Designing an antibody against an Algoriphagus lipoprotein

The target is a lipoprotein from Algoriphagus, or possibly one domain of it: MKINYLVAFATMLVFSFSCQEKENPIQACGVENPVANLTWLNERVEELESTEFGRNYSYISEVLYQGQTLFMEGNCCPNCNSVFTYYDCQGNLFEDEIASTEVTENKLIWKSESSLCTVGE

The binder is an antibody Fv with these starting heavy and light chains: VH: EVQLVESGGGLVQPGGSLRLSCAASGFTISKYAIHWVRQAPGKGLEWVASINTKVDYTSYADSVKGRFTISADTSKNTAYLQMNSLRAEDTAVYYCARDHKDYDSDDDDSLSSLGYWGQGTLVTVSS VL: DIQMTQSPSSLSASVGDRVTITCRASQSVGIAVAWYQQKPGKAPKLLIYSSSNLQSGVPSRFSGSRSGTDFTLTISSLQPEDFATYYCQQDKYEPWTFGQGTKVEIK

Predicted starting complex, target first:
């Protein structure tokens, strides 16, 4: 008696991707330490560091807005217009109106060592 | 009925000094940012200095740092610009201005949009 | 320092014309641009703040807009009293800087 059936098992290989570095969703920009690793942002920071105003009063945060990573440039200058400037991952101005209540995960990523701002402290 | 009235301008020799006054009425200067802006004859506008007494803050244009001092006497509702070591390029009409902010409102984002201006005082620096 | 570049430096127009004056910031200032009118022998008068907000008491024929670092003042129907020089100003970063001015002459 001959039995010629081979049962092919579709084996799903489950490899453990046991990294615990998911403290944040995969960054929309795909980088850690964006000030060092996004060229446009590094250049913006160097520009801000080159002026007394930028050193004293400017800061940059990483924020989440409707699932999108934005970089928020602000200032703590007492008499200045306090409106934020938002940049996308490519360094383009984010032109849409932003409801401040929808801005989340505010993380300070840069202010100068000589900053007069208390943000991030 | 917000008013700003500048005084103290005049003719002065290079190296001389003047003190300008900005008398305010219709508002309390301790609630607003006060600015000096100058205009050389036939030229545009140049910011000179600002004061915010609520937060004890002053700032200056680079062209006047170390020579000019802005101050205020809130009991007299008056701001001042002390101008020392005057140069020919300081010749201008000097305007005192207040921000447009309604201080009783949280909705205003600008302290340096200049909603109210005096009529100016002329400073001439000439031998 | 942020340069504010105005154009044109002067223009002539007739009563009733639509007039447009532009100002370019040398870097982003967000919406932080004001517009002023100055008549000969007079102090400047604030028209527009934060790029598009009309100052109290300013006629509605004045409006402001922004596209990126380009800012526009528009007078929808020029009136005889609009003969003046117009200045833009950025107020996001110290030092606050003004454009060089645009002189509007009425024919």
């Amino acid at each position: 008696m001959k039995i010629n059936y081979l049962v092919a098992f579709a084996t799903m290989l489950v490899f453990s991707f046991s990294c615990q570095e998911k403290e944040n969703p995969i960054q929309a920009c795909g980088v850690e330490n964006p000030v060092a690793n996004l060229t446009w942002l590094n250049e913006r920071v160097e520009e801000l560091e080159s002026t007394e105003f930028g050193r004293n009063y400017s800061y940059i945060s990483e924020v989440l807005y409707q699932g999108q990573t934005l970089f928020m440039e602000g200032n703590c200058c007492p008499n200045c217009n306090s409106v934020f400037t938002y940049y996308d991952c490519q360094g383009n101005l984010f032109e849409d109106e932003i409801a401040s209540t929808e801005v989340t995960e505010n993380k300070l990523i840069w202010k100068s060592e000589s900053s007069l701002c208390t943000v991030g402290e | 009925e917000v008013q700003l009235v500048e005084s103290g301008g005049g003719l002065v020799q290079p190296g001389g000094s003047l003190r300008l006054s900005c008398a305010a009425s219709g508002f309390t200067i301790s609630k607003y940012a006060i600015h000096w802006v100058r205009q050389a004859p036939g030229k545009g506008l140049e910011w000179v200095a600002s004061i915010n007494t609520k937060v004890d803050y002053t700032s200056y244009a680079d062209s006047v740092k170390g020579r000019f001092t802005i101050s205020a006497d809130t009991s007299k509702n008056t701001a001042y610009l002390q101008m020392n070591s005057l140069r020919a390029e300081d010749t201008a009409v000097y305007y005192c201005a207040r921000d447009h902010k309604d201080y009783d409102s949280d909705d205003d984002d600008s302290l340096s949009s200049l909603g109210y201006w005096g009529q100016g005082t002329l400073v001439t620096v000439s031998s | 320092d942020i340069q504010m570049t105005q154009s044109p430096s002067s223009l002539s127009a007739s009563v009733g014309d639509r007039v447009t004056i532009t100002c370019r910031a040398s870097q982003s200032v967000g919406i932080a641009v004001a517009w002023y009118q100055q008549k000969p022998g007079k102090a400047p008068k604030l028209l527009i703040y934060s790029s598009s907000n009309l100052q109290s008491g300013v006629p509605s024929r004045f409006s402001g807009s922004r596209s990126g670092t380009d800012f526009t003042l528009t007078i929808s129907s020029l009136q005889p009293e609009d003969f003046a020089t117009y200045y833009c100003q950025q107020d996001k970063y110290e030092p606050w800087t003004f454009g060089q001015g645009t002189k509007v002459e009425i024919k």

The site centres on the target's loop from Cys76 to Phe84, flanked by strand residues Glu73 and Thr85 and helix residues Arg44 and Phe53. Structures and binding changes alike come from a computer model's assessment of predicted interfaces, not from measurement.

Numbering is sequential along each chain. Binder residues are marked heavy or light, and all others are the target's. Each variant is compared with the template, the best design so far.

1. Is complex formation favoured or disfavoured by swapping heavy serine 112 to proline? This CDR-H3 serine hydrogen-bonds to the Asn79 backbone. Prediction: Favoured, and this becomes the template. Proline gives up that bond and rests against Cys80 and Asn81. Its ring may stiffen CDR-H3 in a suitable shape.

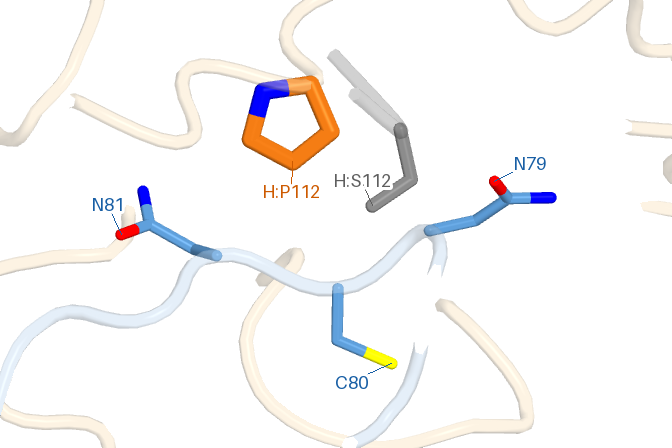
Heavy serine 112 to proline beside Asn79, Cys80 and Asn81, with the old side chain gray, the new orange and target residues blue. Only one of the repeated predictions is pictured each time, with dashes for its possible hydrogen bonds; the description keeps to bonds found in a majority of the models.

2. Are heavy tyrosine 57 to leucine and light serine 28 to tyrosine bad news for binding? The CDR-H2 tyrosine lies against Pro78 and Asn79, the CDR-L1 serine against Leu93. Prediction: Yes, binding suffers, so the template stays. Light Tyr28 adds Thr85, but heavy Leu57 loses Asn79, and light Gln27 loses its hydrogen bond to Arg44. Leucine may cover the loop less well than a flat ring.

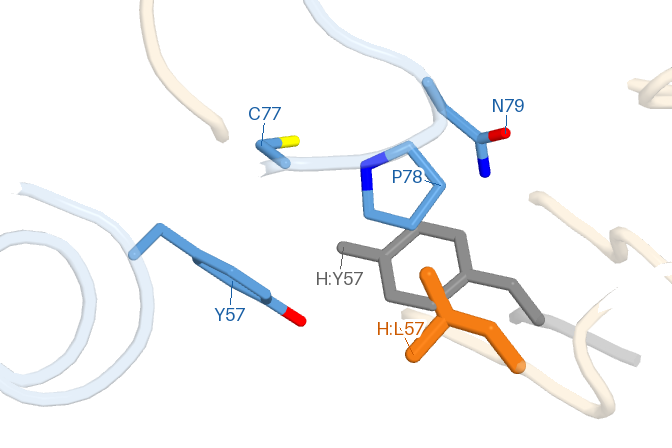
Heavy tyrosine 57 to leucine near target Tyr57, Pro78 and Asn79.

3. Do heavy aspartate 109 to tyrosine and light tyrosine 93 to glycine weaken the interaction? The aspartate grazes Ser82, while the CDR-L3 tyrosine hydrogen-bonds to Arg44 and Glu73 and leans on Phe53. Prediction: Yes, it weakens, and both swaps are dropped. Heavy Tyr109 only brushes Val83. Glycine has no side chain to replace tyrosine's bonds or packing, the likelier cause.

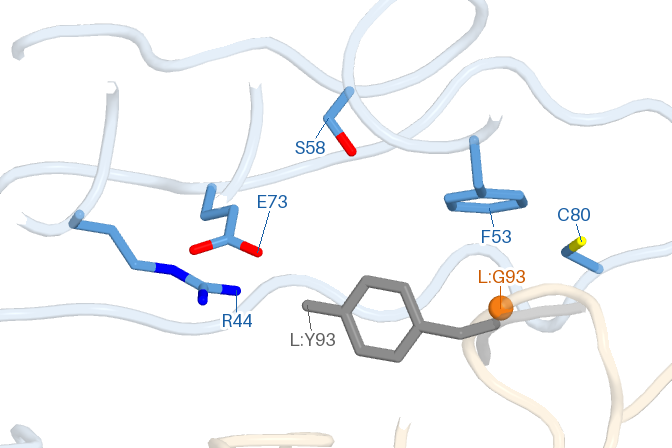
Light tyrosine 93 to glycine near Arg44, Phe53 and Glu73.

4. Is binding better after heavy histidine 100 to aspartate and light glycine 30 to serine, or not? The histidine has no lasting target contact, and the glycine skims Thr85. Prediction: Better, yes, and both swaps enter the template. Light Ser30 meets Val83 and hydrogen-bonds to the Phe84 backbone, while light Ser28 and Lys92 gain bonds. Heavy Asp100 stays clear of the target, so serine seems the likelier contributor, though neither is tested alone.

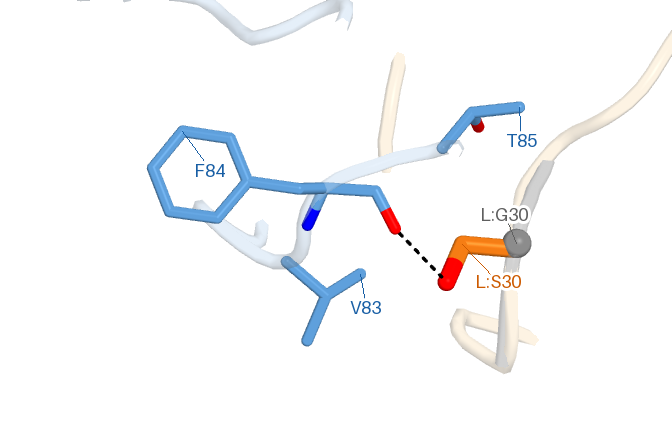
Light glycine 30 to serine beside Val83, Phe84 and Thr85.

5. With heavy asparagine 52 to leucine and light glutamate 94 to phenylalanine, does the binder become less sticky? The asparagine hydrogen-bonds to Asn79, and the glutamate sits against Phe53, Cys77 and Cys80. Prediction: Yes, far less sticky, and the template stands. Heavy Leu52 trades the bond for contact with Pro78, while light Phe94 keeps the old neighbours and adds Asn79. Surrounding polar Asn79 with greasy groups may be costly.

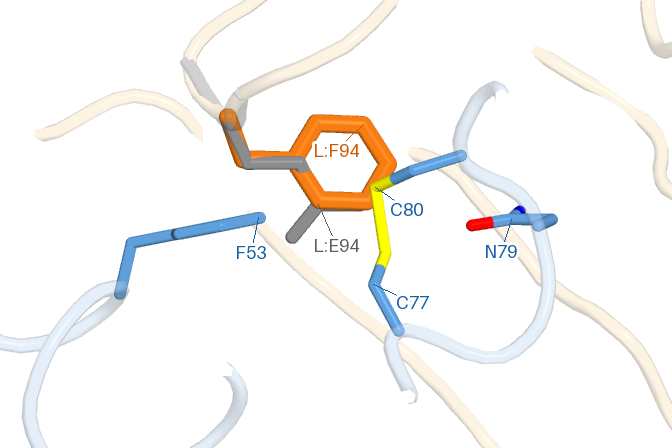
Light glutamate 94 to phenylalanine among Phe53, Cys77, Asn79 and Cys80.

6. Is complex formation favoured or disfavoured by heavy proline 112 to serine with light lysine 92 to alanine? In this template the proline makes no consistent contact, while the lysine hydrogen-bonds to Asn75, Thr85 and the Val83 backbone. Prediction: Strongly disfavoured, so neither is kept. Heavy Ser112 touches Asn81, and light Ala92 retains only the backbone bond to Asn75. A looser CDR-H3 and a much shorter side chain could both contribute.

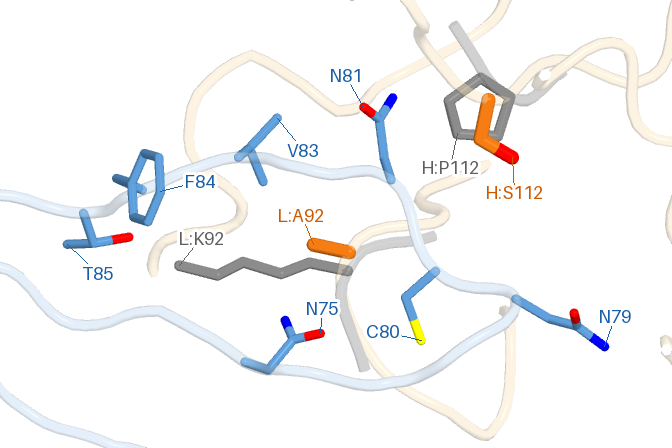
Light lysine 92 to alanine and heavy proline 112 to serine near Asn75, Asn81, Val83 and Thr85.

7. Are heavy tyrosine 57 to tryptophan and heavy tyrosine 103 to phenylalanine bad news for binding? The first covers target Tyr57, Pro78 and Asn79, and the second grazes Pro78 and Asn79. Prediction: Yes, binding suffers, and the template is unchanged. Heavy Trp57 holds only Pro78, and heavy Phe103 loses touch. Being aromatic may not suffice here, as both swaps remove a hydroxyl.

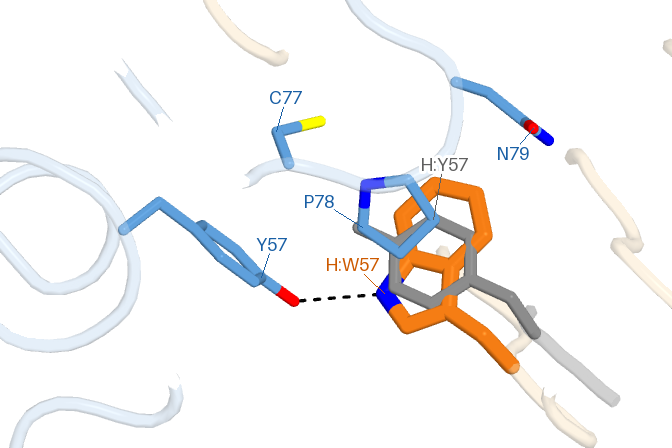
Heavy tyrosine 57 to tryptophan near target Tyr57, Pro78 and Asn79.

8. Do heavy tyrosine 57 to glutamate and light tyrosine 93 to histidine weaken the interaction? The heavy ring contacts target Tyr57, Pro78 and Asn79, the light ring Arg44, Phe53 and Glu73. Prediction: Yes, greatly, and both are discarded. The model finds no reliable binding arrangement, so new contacts are unknown. Losing two anchors at once is a plausible cause.

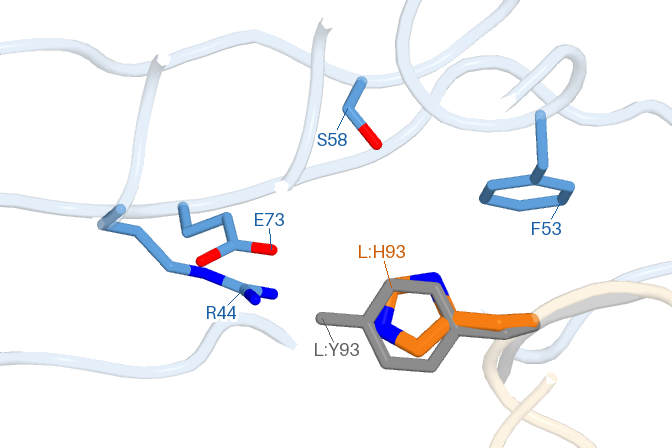
Light tyrosine 93 to histidine, overlaid on the template's pose, near Arg44, Phe53 and Glu73.

9. Is binding better after light serine 30 to arginine and light lysine 92 to glutamine, or not? The serine touches Val83 and bonds to the Phe84 backbone, while the lysine bonds to Asn75, Val83 and Thr85. Prediction: It is much worse, so the template remains. Light Arg30 spreads across Val83 to Thr85 and bonds to the Phe84 and Phe94 backbones. However, light Gln92 and Ser28 lack bonds to Thr85, and light Tyr93 releases Arg44. Arginine's bulk may displace its neighbours.

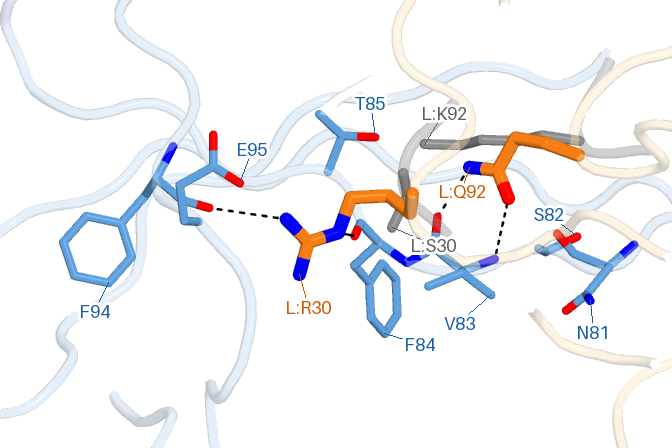
Light lysine 92 to glutamine and light serine 30 to arginine near Val83, Phe84, Thr85 and Phe94.

10. With heavy serine 110 to arginine and light lysine 92 to leucine, does the binder become less sticky? The serine has no stable contact, and the lysine bonds to Asn75, Val83 and Thr85. Prediction: No, stickier, and this is the new template. Light Leu92 loses those bonds and settles against Asn81. Heavy Arg110 lies along Pro78 and hydrogen-bonds to Asn75 and the backbones of Asn75, Cys77, Cys80 and Ser82. Its long, donor-rich side chain suits backbone carbonyls and may explain the gain, although the swaps come together.

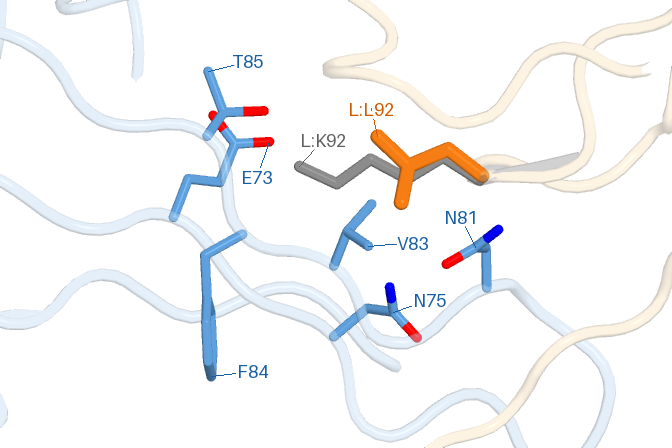
Light lysine 92 to leucine near Asn75, Asn81, Val83 and Thr85.

11. Is complex formation favoured or disfavoured by light glutamine 27 to alanine? This CDR-L1 glutamine now only brushes Arg44 and Glu47. Prediction: Disfavoured, so glutamine stays. Alanine makes no lasting contact, and heavy Arg110 loses its bonds to Asn75 and Cys77. The local contacts do not explain that knock-on effect.

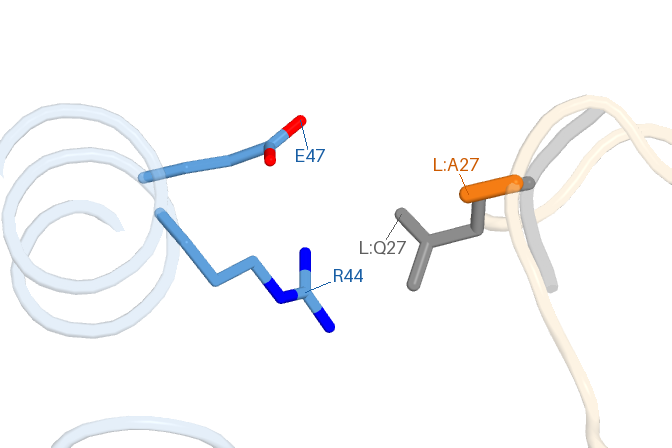
Light glutamine 27 to alanine near Arg44 and Glu47.

12. Are heavy arginine 110 to serine and heavy proline 112 to serine bad news for binding? The arginine bonds along the target loop, and the proline now touches Asn79, Cys80 and Asn81. Prediction: Yes, binding suffers, and the template holds. Heavy Ser110 merely grazes Ser82, and heavy Ser112 contacts only Asn81. The pair matters, probably through reach and rigidity, but their shares are unresolved.

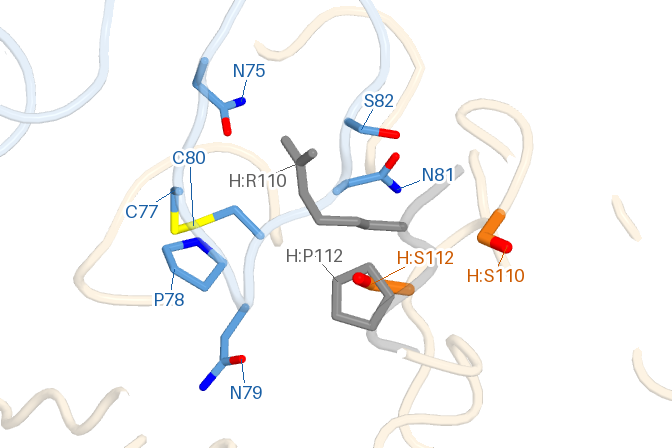
Heavy arginine 110 and proline 112, each to serine, beside Asn75 and Cys77 through Ser82.

13. Do heavy serine 50 to lysine and light serine 30 to glutamate weaken the interaction? The heavy serine skims Asn79, and the light serine bonds to the Phe84 backbone. Prediction: Yes, severely, and neither is retained. No trustworthy complex emerges. Long, charged side chains may not fit at one or both positions.

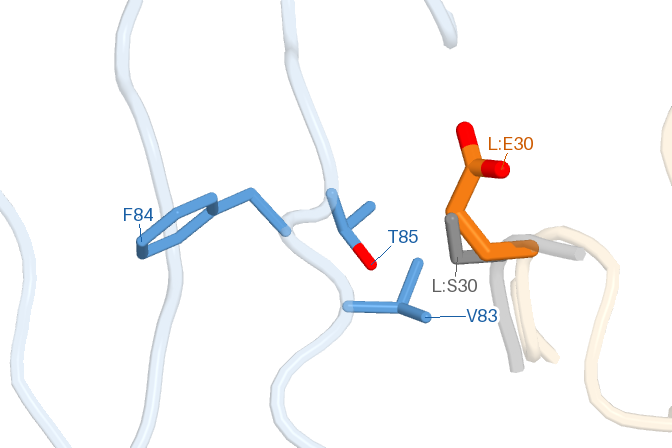
Light serine 30 to glutamate near Val83, Phe84 and Thr85.

14. Is binding better after heavy proline 112 to leucine, or not? The proline nestles against Asn79, Cys80 and Asn81. Prediction: It is worse, so proline stays. Leucine keeps Cys80 and Asn81 but misses Asn79, and heavy Arg110 slips off Pro78. Proline's shape and constraint seem to matter more than greasiness.

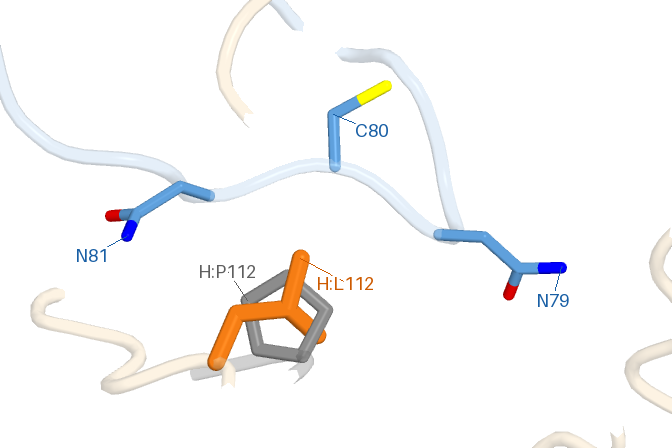
Heavy proline 112 to leucine beside Asn79, Cys80 and Asn81.

The best design is variant 10, predicted to bind far better than the start, with a confidently modelled interface. It carries heavy Asp100, Arg110 and Pro112 and light Ser30 and Leu92: VH: EVQLVESGGGLVQPGGSLRLSCAASGFTISKYAIHWVRQAPGKGLEWVASINTKVDYTSYADSVKGRFTISADTSKNTAYLQMNSLRAEDTAVYYCARDDKDYDSDDDDRLPSLGYWGQGTLVTVSS VL: DIQMTQSPSSLSASVGDRVTITCRASQSVSIAVAWYQQKPGKAPKLLIYSSSNLQSGVPSRFSGSRSGTDFTLTISSLQPEDFATYYCQQDLYEPWTFGQGTKVEIK

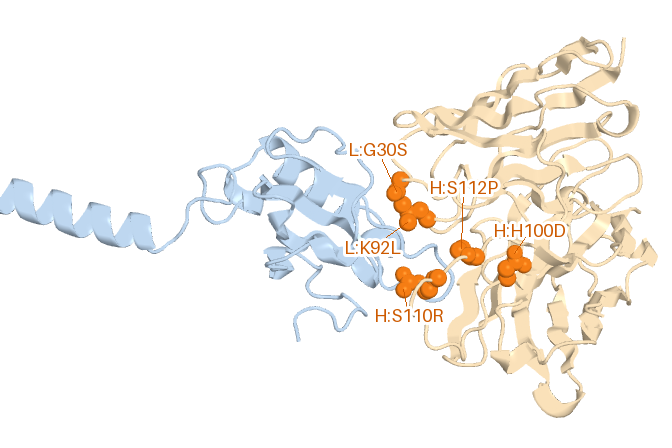
The final complex, with the target pale blue, the binder pale orange and changed side chains as orange spheres.

What does this target want? The predictions favour a close grip on its central loop, with rigid proline at heavy 112, a long hydrogen-bond donor at heavy 110 paired with leucine at light 92, and a small polar residue at light 30. They favour keeping tyrosine at heavy 57 over Pro78 and at light 93 beside Arg44, Phe53 and Glu73, along with heavy Asn52, light Glu94 and light Gln27. Light Asp91 also bonds to Asn81, and heavy Lys65 forms a salt bridge with Glu52, though neither is varied.

The predictions disfavour replacing those tyrosines, adding greasy groups at heavy 52 and light 94, and placing long charged residues at light 30 or heavy 50. These warnings rest on paired swaps, so blame for any single position remains uncertain.